# Nanobody edits against a bacterial DUF59 domain-containing protein

A lone tryptophan marked the site, sitting in a loop among phenylalanines, methionines and scattered charged residues. It belonged to the target, a bacterial DUF59 domain-containing protein, and the binder was a 116-residue nanobody (VHH). Every structure and binding outcome here was computed, and none was measured.

Target sequence: MVTEEKVKEAVAQVIDPEIRLNVVDLGFIYGIEVEEGNVDIKMTLTTRGCPLHQLLSKQVEEVVHSIEGVKSVKVNLVWDPPWSPKMMTDSAKKFLGFRDDMMEE

Starting nanobody: QVQLQESGGGLVQAGGSLRLSCAASGNISGIDRMGWYRQAPGKEREFVAGILSRKTNYADSVKGRFTISRDNAKNTVYLQMNSLKPEDTAVYYCAAFDFSEARMYWGQGTQVTVSS

Co-folded model of the target and the binder:
Amino acid sequence: MVTEEKVKEAVAQVIDPEIRLNVVDLGFIYGIEVEEGNVDIKMTLTTRGCPLHQLLSKQVEEVVHSIEGVKSVKVNLVWDPPWSPKMMTDSAKKFLGFRDDMMEE
Amino acid sequence: QVQLQESGGGLVQAGGSLRLSCAASGNISGIDRMGWYRQAPGKEREFVAGILSRKTNYADSVKGRFTISRDNAKNTVYLQMNSLKPEDTAVYYCAAFDFSEARMYWGQGTQVTVSS
Repeated sequence: MVTEEKVKEAVAQVIDPEIRLNVVDLGFIYGIEVEEGNVDIKMTLTTRGCPLHQLLSKQVEEVVHSIEGVKSVKVNLVWDPPWSPKMMTDSAKKFLGFRDDMMEE
Repeated sequence: QVQLQESGGGLVQAGGSLRLSCAASGNISGIDRMGWYRQAPGKEREFVAGILSRKTNYADSVKGRFTISRDNAKNTVYLQMNSLKPEDTAVYYCAAFDFSEARMYWGQGTQVTVSS
């Protein structure tokens, strides 16, 4: 059975090669909806039209399609709300050397 | 586009010191944070030290031995490395991060080798 958690695990395999962190840890995934094997993903990328960002969204689609039971995948690219470093996981913040108090100024 | 140029690497005996420099040029107005990373052979690149405004952060393995500082007039970031250990041997990379674009810029790296 396709679950939101299985989808998130698959999406976490997609790495931003410039930052060297996966797209889930970077906070690029704004939402995952699963309905009867139909997967809808909201994903942000900071710059429209960048070939790297198109590659990342395509890789997300591909890894999710490979999950047993997935019937369809739609990756919706959004830029609202704007991405912020506070959206990163604690492990991503640690890798980038961020503390929350550094971002409150 | 941002360009980062490292300098100051080299060979040093354990217990010694080195000072690395990283000069930033290009369109640097969007750069929020600068820092240093390192990559030893066969290992993942890891965070060493970072500076944002006047706040600093360090990896646990270098706290008390390394100090990051910034000269805003020269757009240059420094890493003062004291009490060096063989475990500090790595290629050190300067990095700059743009929060608004989630873009990271890397320098070419400078080799630091600490012999026993």

Numbering ran sequentially along each chain, without an antibody scheme. Each design was built on and compared with the parent sequence, the best one up to that point. Edits were carried forward only where stated.

## 1. N57Q and E101Y

The binder's Asn57 (CDR2) hydrogen-bonded to the backbone of target Gly97 and lay against Gly97 and Arg99. Its Glu101 (CDR3) hydrogen-bonded to target Thr47 and, through its backbone, Thr46. Together, N57Q and E101Y sharply reduced predicted binding. No reliable pose emerged. Either larger side chain might have disturbed a close fit.

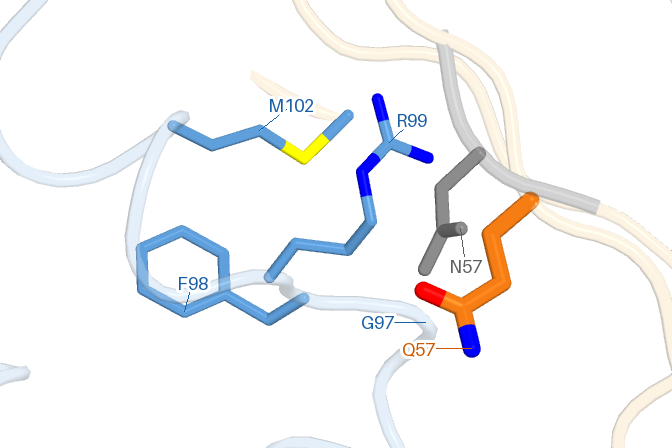
N57Q near target Gly97, Phe98, Arg99 and Met102, with the old side chain gray, the new one orange and target residues blue. These views use one predicted model apiece and draw its polar contacts as dashes; the text counts only contacts that most of the models share.

## 2. S100A

Binder Ser100 (CDR3) only grazed target Thr46. The model said S100A left the interface about as strong as before. Alanine grazed the same residue, so the hydroxyl seemed dispensable. Binder Lys55 stopped packing against target Asp101, at no evident cost.

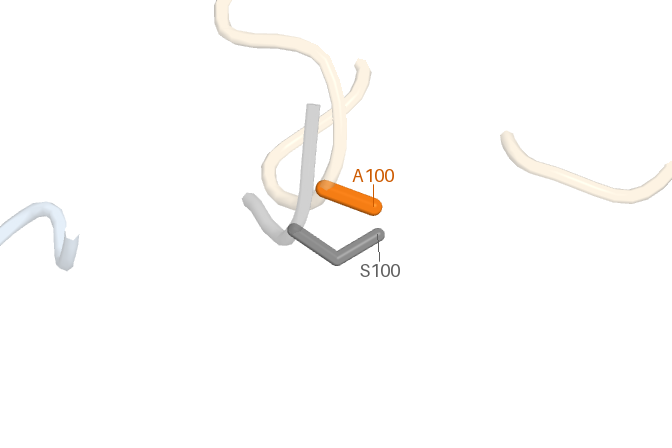
S100A, with no target residue close enough to draw.

## 3. K55H

Binder Lys55 (CDR2) hydrogen-bonded to the backbone of target Asp101 and rested on Asp101 and Met102, at the start of a helix. With K55H, the nanobody was predicted to bind far less readily. The complex could not be placed with confidence. Histidine, shorter and mostly uncharged, probably could not match lysine's reach toward this acidic stretch.

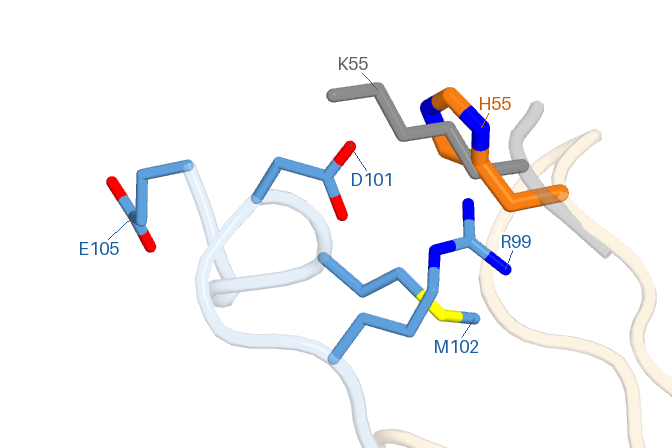
K55H beside target Arg99, Asp101, Met102 and Glu105.

## 4. F97S and R103I

In the binder's CDR3, Phe97 sat against target Trp83 and Phe98, while Arg103 formed a salt bridge with target Glu18. Making F97S and R103I severely compromised predicted binding. The resulting pose was too uncertain to read. An aromatic ring and a charge partner had gone at once, and either loss could have been responsible.

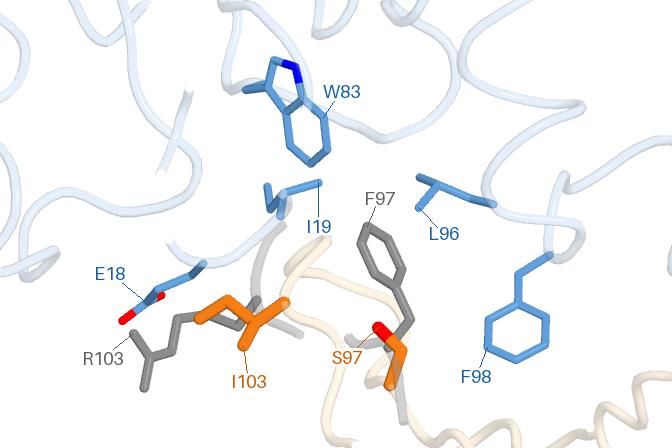
F97S and R103I with target Glu18, Ile19, Trp83, Leu96 and Phe98.

## 5. S53G

Binder Ser53 (CDR2) brushed target Glu105. In the prediction, S53G looked like a wash. Glycine made no consistent contact with the target, which suggested that the serine had contributed little.

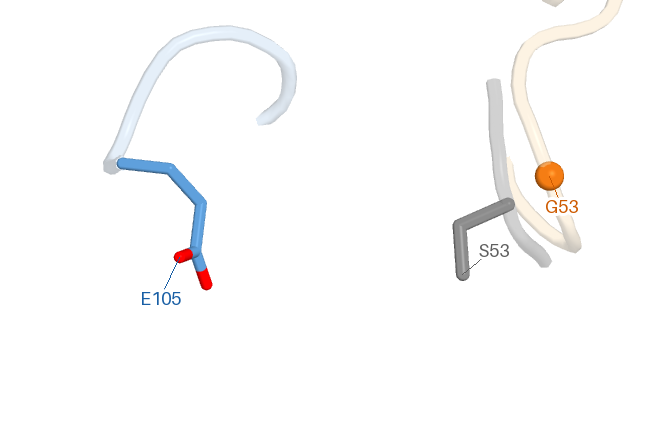
S53G near target Glu105.

## 6. L52A and A102M

Binder Leu52 (CDR2) leaned on target Met102, and binder Ala102 (CDR3) nestled against target Phe28, Thr46 and Trp83. When it came to L52A with A102M, modelled binding got worse. No dependable pose was obtained. Shrinking one side chain and enlarging the other could each have spoiled the fit.

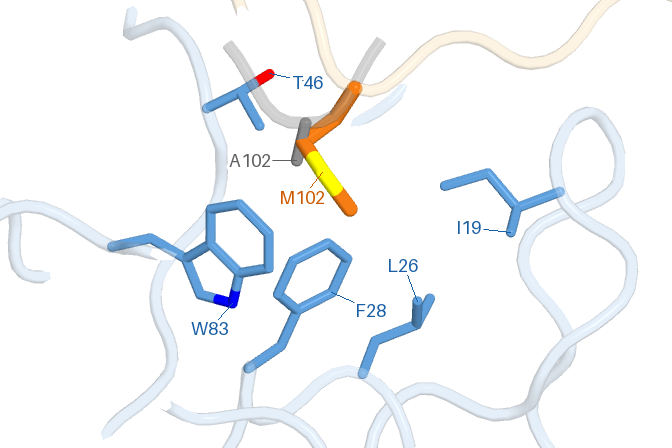
A102M among target Ile19, Leu26, Phe28, Thr46 and Trp83.

## 7. T56Q

Binder Thr56 (CDR2) used its backbone to hydrogen-bond with target Arg99. T56Q did essentially nothing to predicted binding. Glutamine kept that bond, as expected of a main-chain contact, although neighboring Lys55 lost its packing against target Asp101.

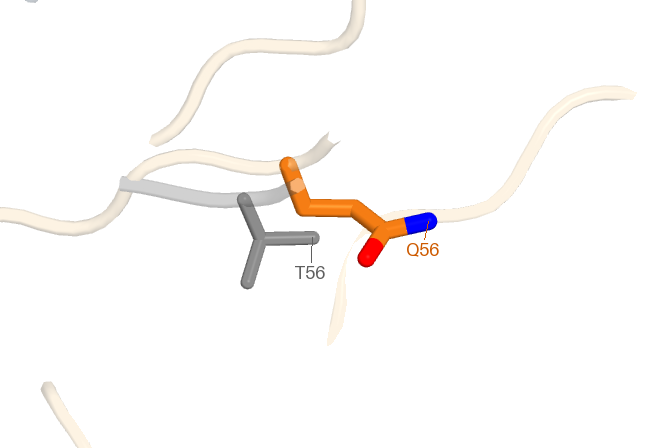
T56Q, with no target residue within drawing range.

## 8. S53F

S53F put a ring in place of binder Ser53, which had only skimmed target Glu105. The model left the interface at about the same strength. Phenylalanine settled against Glu105, while binder Lys55 no longer packed on target Asp101. A charged glutamate probably offered little reward to a hydrophobic ring.

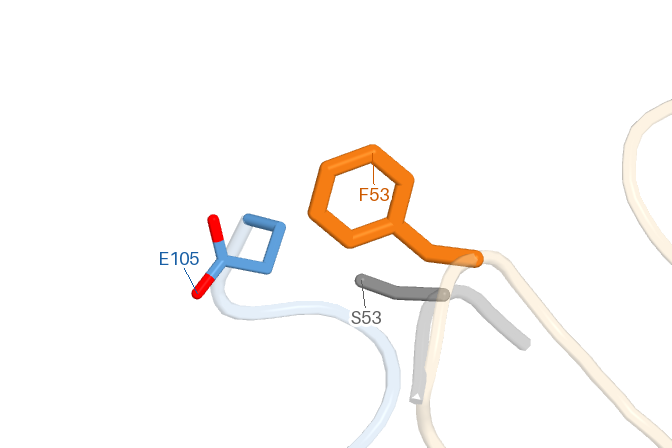
S53F beside target Glu105.

## 9. K55M and M104N

Binder Lys55 held the backbone of target Asp101, and binder Met104 (CDR3) lay against target Ile19 and Leu96. Carrying K55M and M104N, the nanobody was expected to bind much less readily. It had no trustworthy pose. Methionine lacked lysine's amino group, and asparagine brought a polar amide to an oily patch, but the two effects could not be separated.

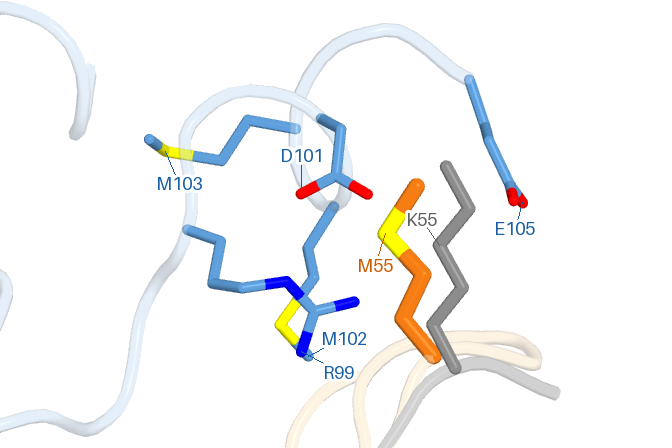
K55M laid onto the parent's pose, near target Arg99, Asp101, Met102, Met103 and Glu105.

## 10. K55Q

K55Q replaced the binder lysine that contacted target Asp101 and Met102. If this edit were made, the prediction indicated, binding would be compromised. The pose was again uncertain. Glutamine could donate hydrogen bonds but was shorter and neutral. Taken with histidine and methionine, it suggested that this position needed lysine's length, its positive charge or both.

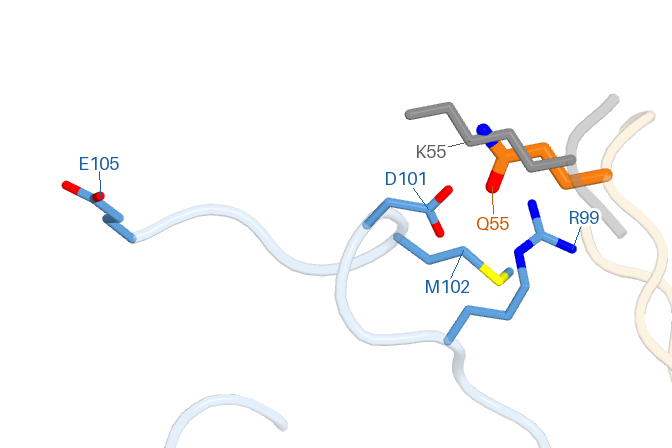
K55Q beside target Arg99, Asp101, Met102 and Glu105.

## 11. R33T

Binder Arg33 (CDR1) hydrogen-bonded to the backbones of target Leu96 and Gly97 and pressed against Gly97 and Phe98. R33T looked like a large improvement in predicted binding, and this design became the parent sequence.

Threonine itself made no lasting target contact, but binder Leu52 and Phe99 both reached target Met103. Binder Phe47 lost its packing on target Leu96, as did Lys55 on Asp101, and binder Thr56 lost its bond to target Arg99. Arginine's charge may have been costly to bury beside such hydrophobic residues, outweighing its hydrogen bonds.

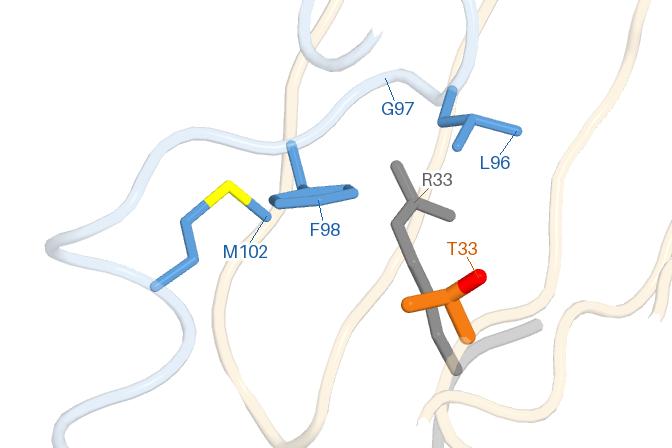
R33T facing target Leu96, Gly97, Phe98 and Met102.

## 12. N57T and A102W

In the new parent, binder Asn57 hydrogen-bonded to target Arg99 and the Gly97 backbone and packed on Gly97 and Met102. Binder Ala102 touched target Phe28 and Trp83. With N57T and A102W, computed binding got worse.

Threonine kept those hydrogen bonds. Tryptophan hydrogen-bonded to target Asp16 and spread across Glu18, Ile19, Leu26, Phe28, Thr46 and Trp83. Amid other shifts, binder Leu52, Phe97 and Phe99 lost contact with target Met103, Leu96 and Phe98, respectively. The large ring may have displaced CDR3, though neither edit was tested alone.

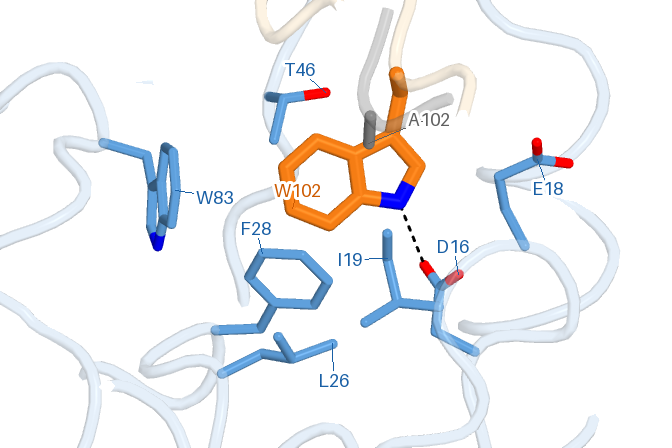
A102W with the old binder laid onto the new pose, among target Asp16, Glu18, Ile19, Leu26, Phe28, Thr46 and Trp83.

## 13. L52A

Binder Leu52 now lay across target Met102 and Met103. The L52A variant reduced predicted binding. Alanine touched only Met102, while binder Lys55 and Thr56 recovered their contacts with target Asp101 and Arg99. A methyl group may simply have been too short to cover this part of the helix well.

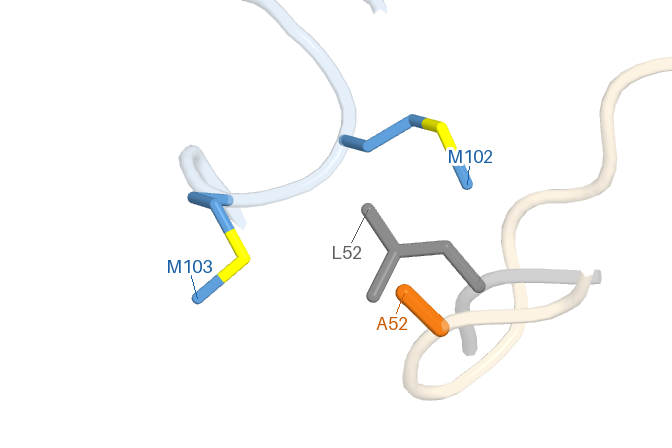
L52A beside target Met102 and Met103.

## 14. L52I

L52I exchanged the binder leucine on target Met102 and Met103 for its isomer. The model said this weakened the interface. Isoleucine retained only Met102, although binder Phe47 regained target Leu96 and binder Thr56 regained target Arg99. Since hydrophobicity had hardly changed, branching close to the backbone may have fitted poorly here.

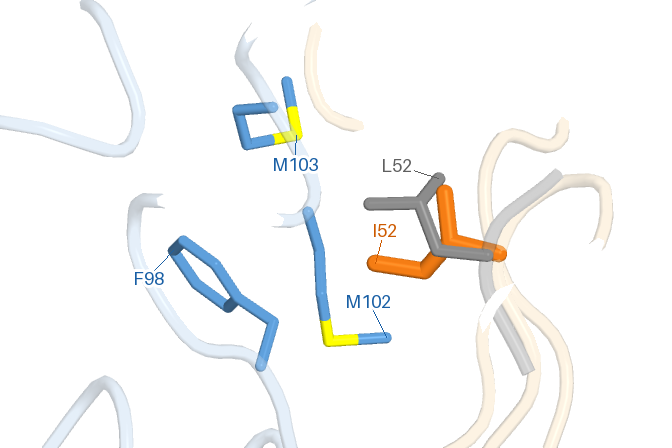
L52I near target Phe98, Met102 and Met103.

## 15. T33F and T56A

Binder Thr33 had no persistent target contact, and binder Thr56 only brushed target Arg99 and Met102. Given T33F and T56A, the nanobody was predicted to bind more readily, and both edits entered the parent sequence.

Phe33 packed against target Phe98 and Met102, and the Ala56 backbone hydrogen-bonded to target Arg99. In the binder framework, Tyr37 moved its packing and hydrogen bond from target Phe95 to Leu96. Binder Phe47 also met Leu96, while binder Phe97 left it. An uncharged ring plausibly suited the hydrophobic patch where arginine had sat, but the gain belonged to the pair.

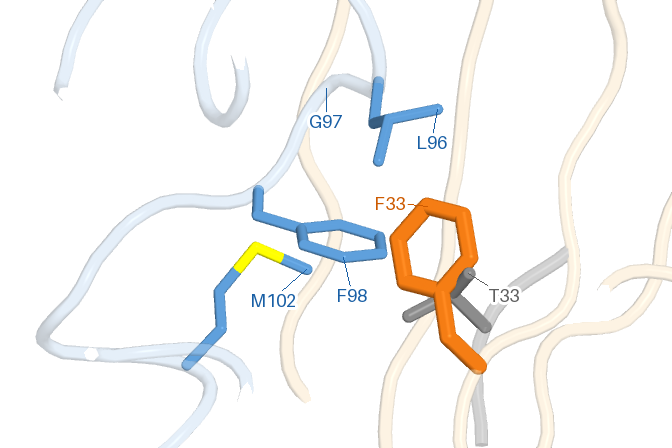
T33F facing target Leu96, Gly97, Phe98 and Met102.

## 16. L52E and A56T

Binder Leu52 covered target Met102 and Met103, and binder Ala56 made a backbone hydrogen bond to target Arg99. Making L52E and A56T improved expected binding, so this design became the parent sequence.

Glu52 packed only on target Met102, and the restored Thr56 kept the backbone bond. Binder Lys55 regained its packing against target Asp101, while binder Asn57 lost its hydrogen bond to target Arg99 and its contact with Met102. These contacts did not explain the gain, and neither edit could be credited alone. Losing target Met103 was evidently not enough to account for the alanine and isoleucine results.

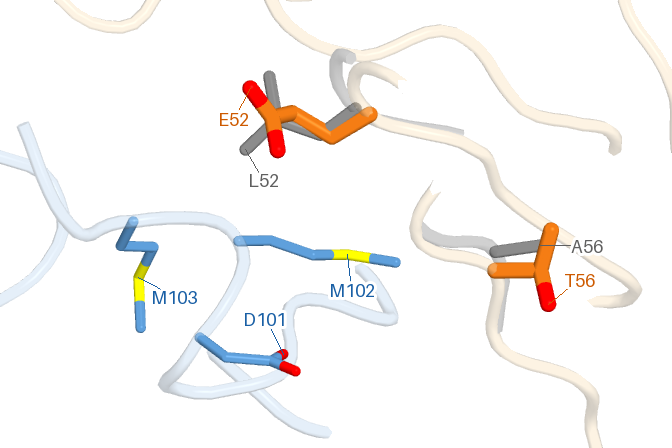
L52E and A56T with target Asp101, Met102 and Met103.

## 17. E101M

Binder Glu101 hydrogen-bonded to target Thr47 and, by its backbone, to Thr46. In the model, E101M looked like an even trade. Methionine preserved the backbone bond and packed against Thr47, so the carboxylate appeared replaceable, at least by another flexible side chain.

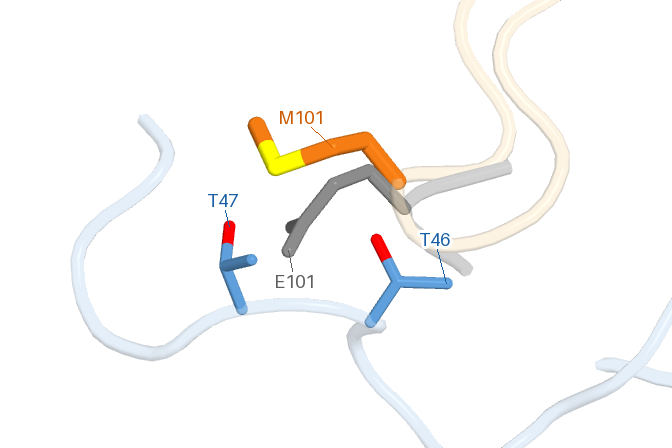
E101M beside target Thr46 and Thr47.

## 18. S100D and A102Y

Binder Ser100 skimmed target Thr46, and binder Ala102 sat against target Phe28 and Trp83. As for S100D with A102Y, predicted binding got far worse.

Aspartate found no stable partner. Tyrosine lay along target Thr46, Trp83, Ser84 and Pro85, away from Phe28. Binder Phe97 lost target Ile19, and binder Phe99 lost target Met103. Crowding at position 102 would fit the methionine and tryptophan designs too, though the added charge might also have contributed.

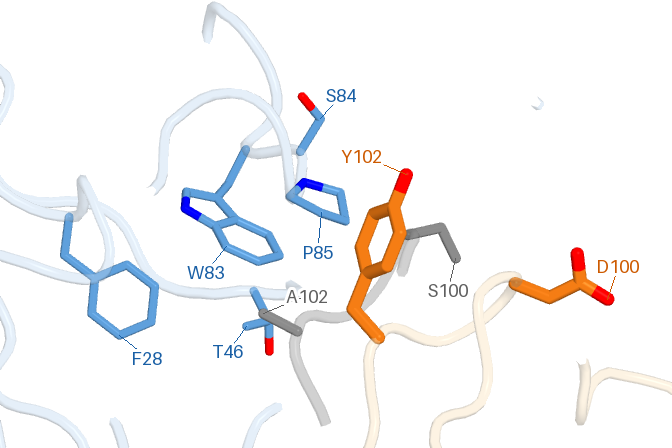
S100D and A102Y near target Phe28, Thr46, Trp83, Ser84 and Pro85.

## 19. F97L and M104L

Binder Phe97 packed among target Ile19, Trp83 and Phe98, and binder Met104 touched target Ile19 and Leu96. Together, F97L and M104L greatly reduced modelled binding.

Leu97 made no sustained target contact, Leu104 kept only target Ile19, and binder Phe33 lost target Phe98. Hydrophobicity alone was apparently insufficient: the cluster probably needed the broad ring, methionine's reach or both.

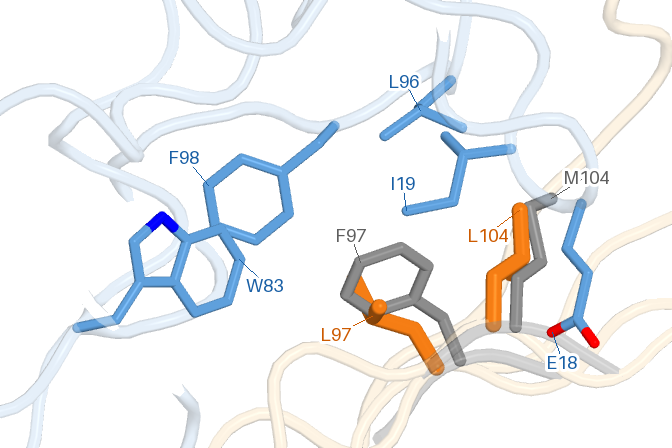
F97L and M104L with target Glu18, Ile19, Trp83, Leu96 and Phe98.

## What the predictions favored

Design 16 was the best overall, with a confidently modelled interface and far better predicted binding than the start. Its net edits were R33F and L52E.

Final nanobody: QVQLQESGGGLVQAGGSLRLSCAASGNISGIDFMGWYRQAPGKEREFVAGIESRKTNYADSVKGRFTISRDNAKNTVYLQMNSLKPEDTAVYYCAAFDFSEARMYWGQGTQVTVSS

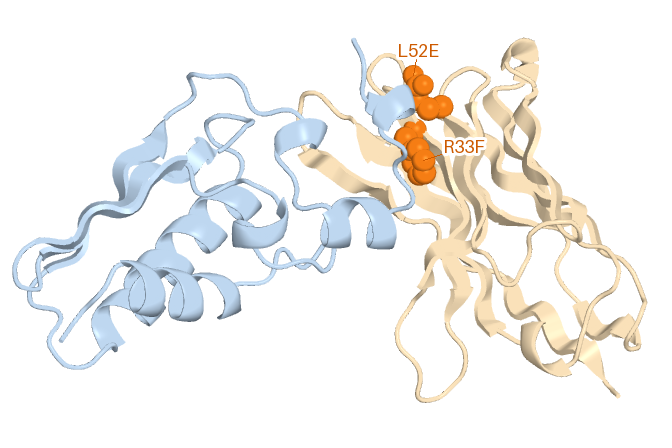
The final complex, with the target pale blue, the binder pale orange and side chains that differ from the start as orange spheres.

The predictions favored an uncharged binder surface over the target's Ile19, Trp83, Leu96, Gly97 and Phe98. Replacing binder Arg33 gave the clearest gain, and the best design had phenylalanine there. Binder Phe97, Phe99 and Met104 completed the hydrophobic core, with framework Tyr37 and Phe47 on target Leu96.

Around that core, the models favored binder Lys55 at target Asp101 and retained binder Asn57 at the target Gly97 backbone and binder Arg103 at target Glu18, though the last two were never edited alone. Binder position 52, against target Met102, did better with leucine than with alanine or isoleucine, and held glutamate in the best design. Binder positions 53, 56, 100 and 101 tolerated the single edits tried.

The predictions argued against arginine at binder position 33 and against replacing Lys55. On the weaker evidence of paired edits, they also discouraged shrinking binder Phe97, replacing Met104 or enlarging Ala102, whose small side chain seemed to suit the space beside target Phe28 and Trp83.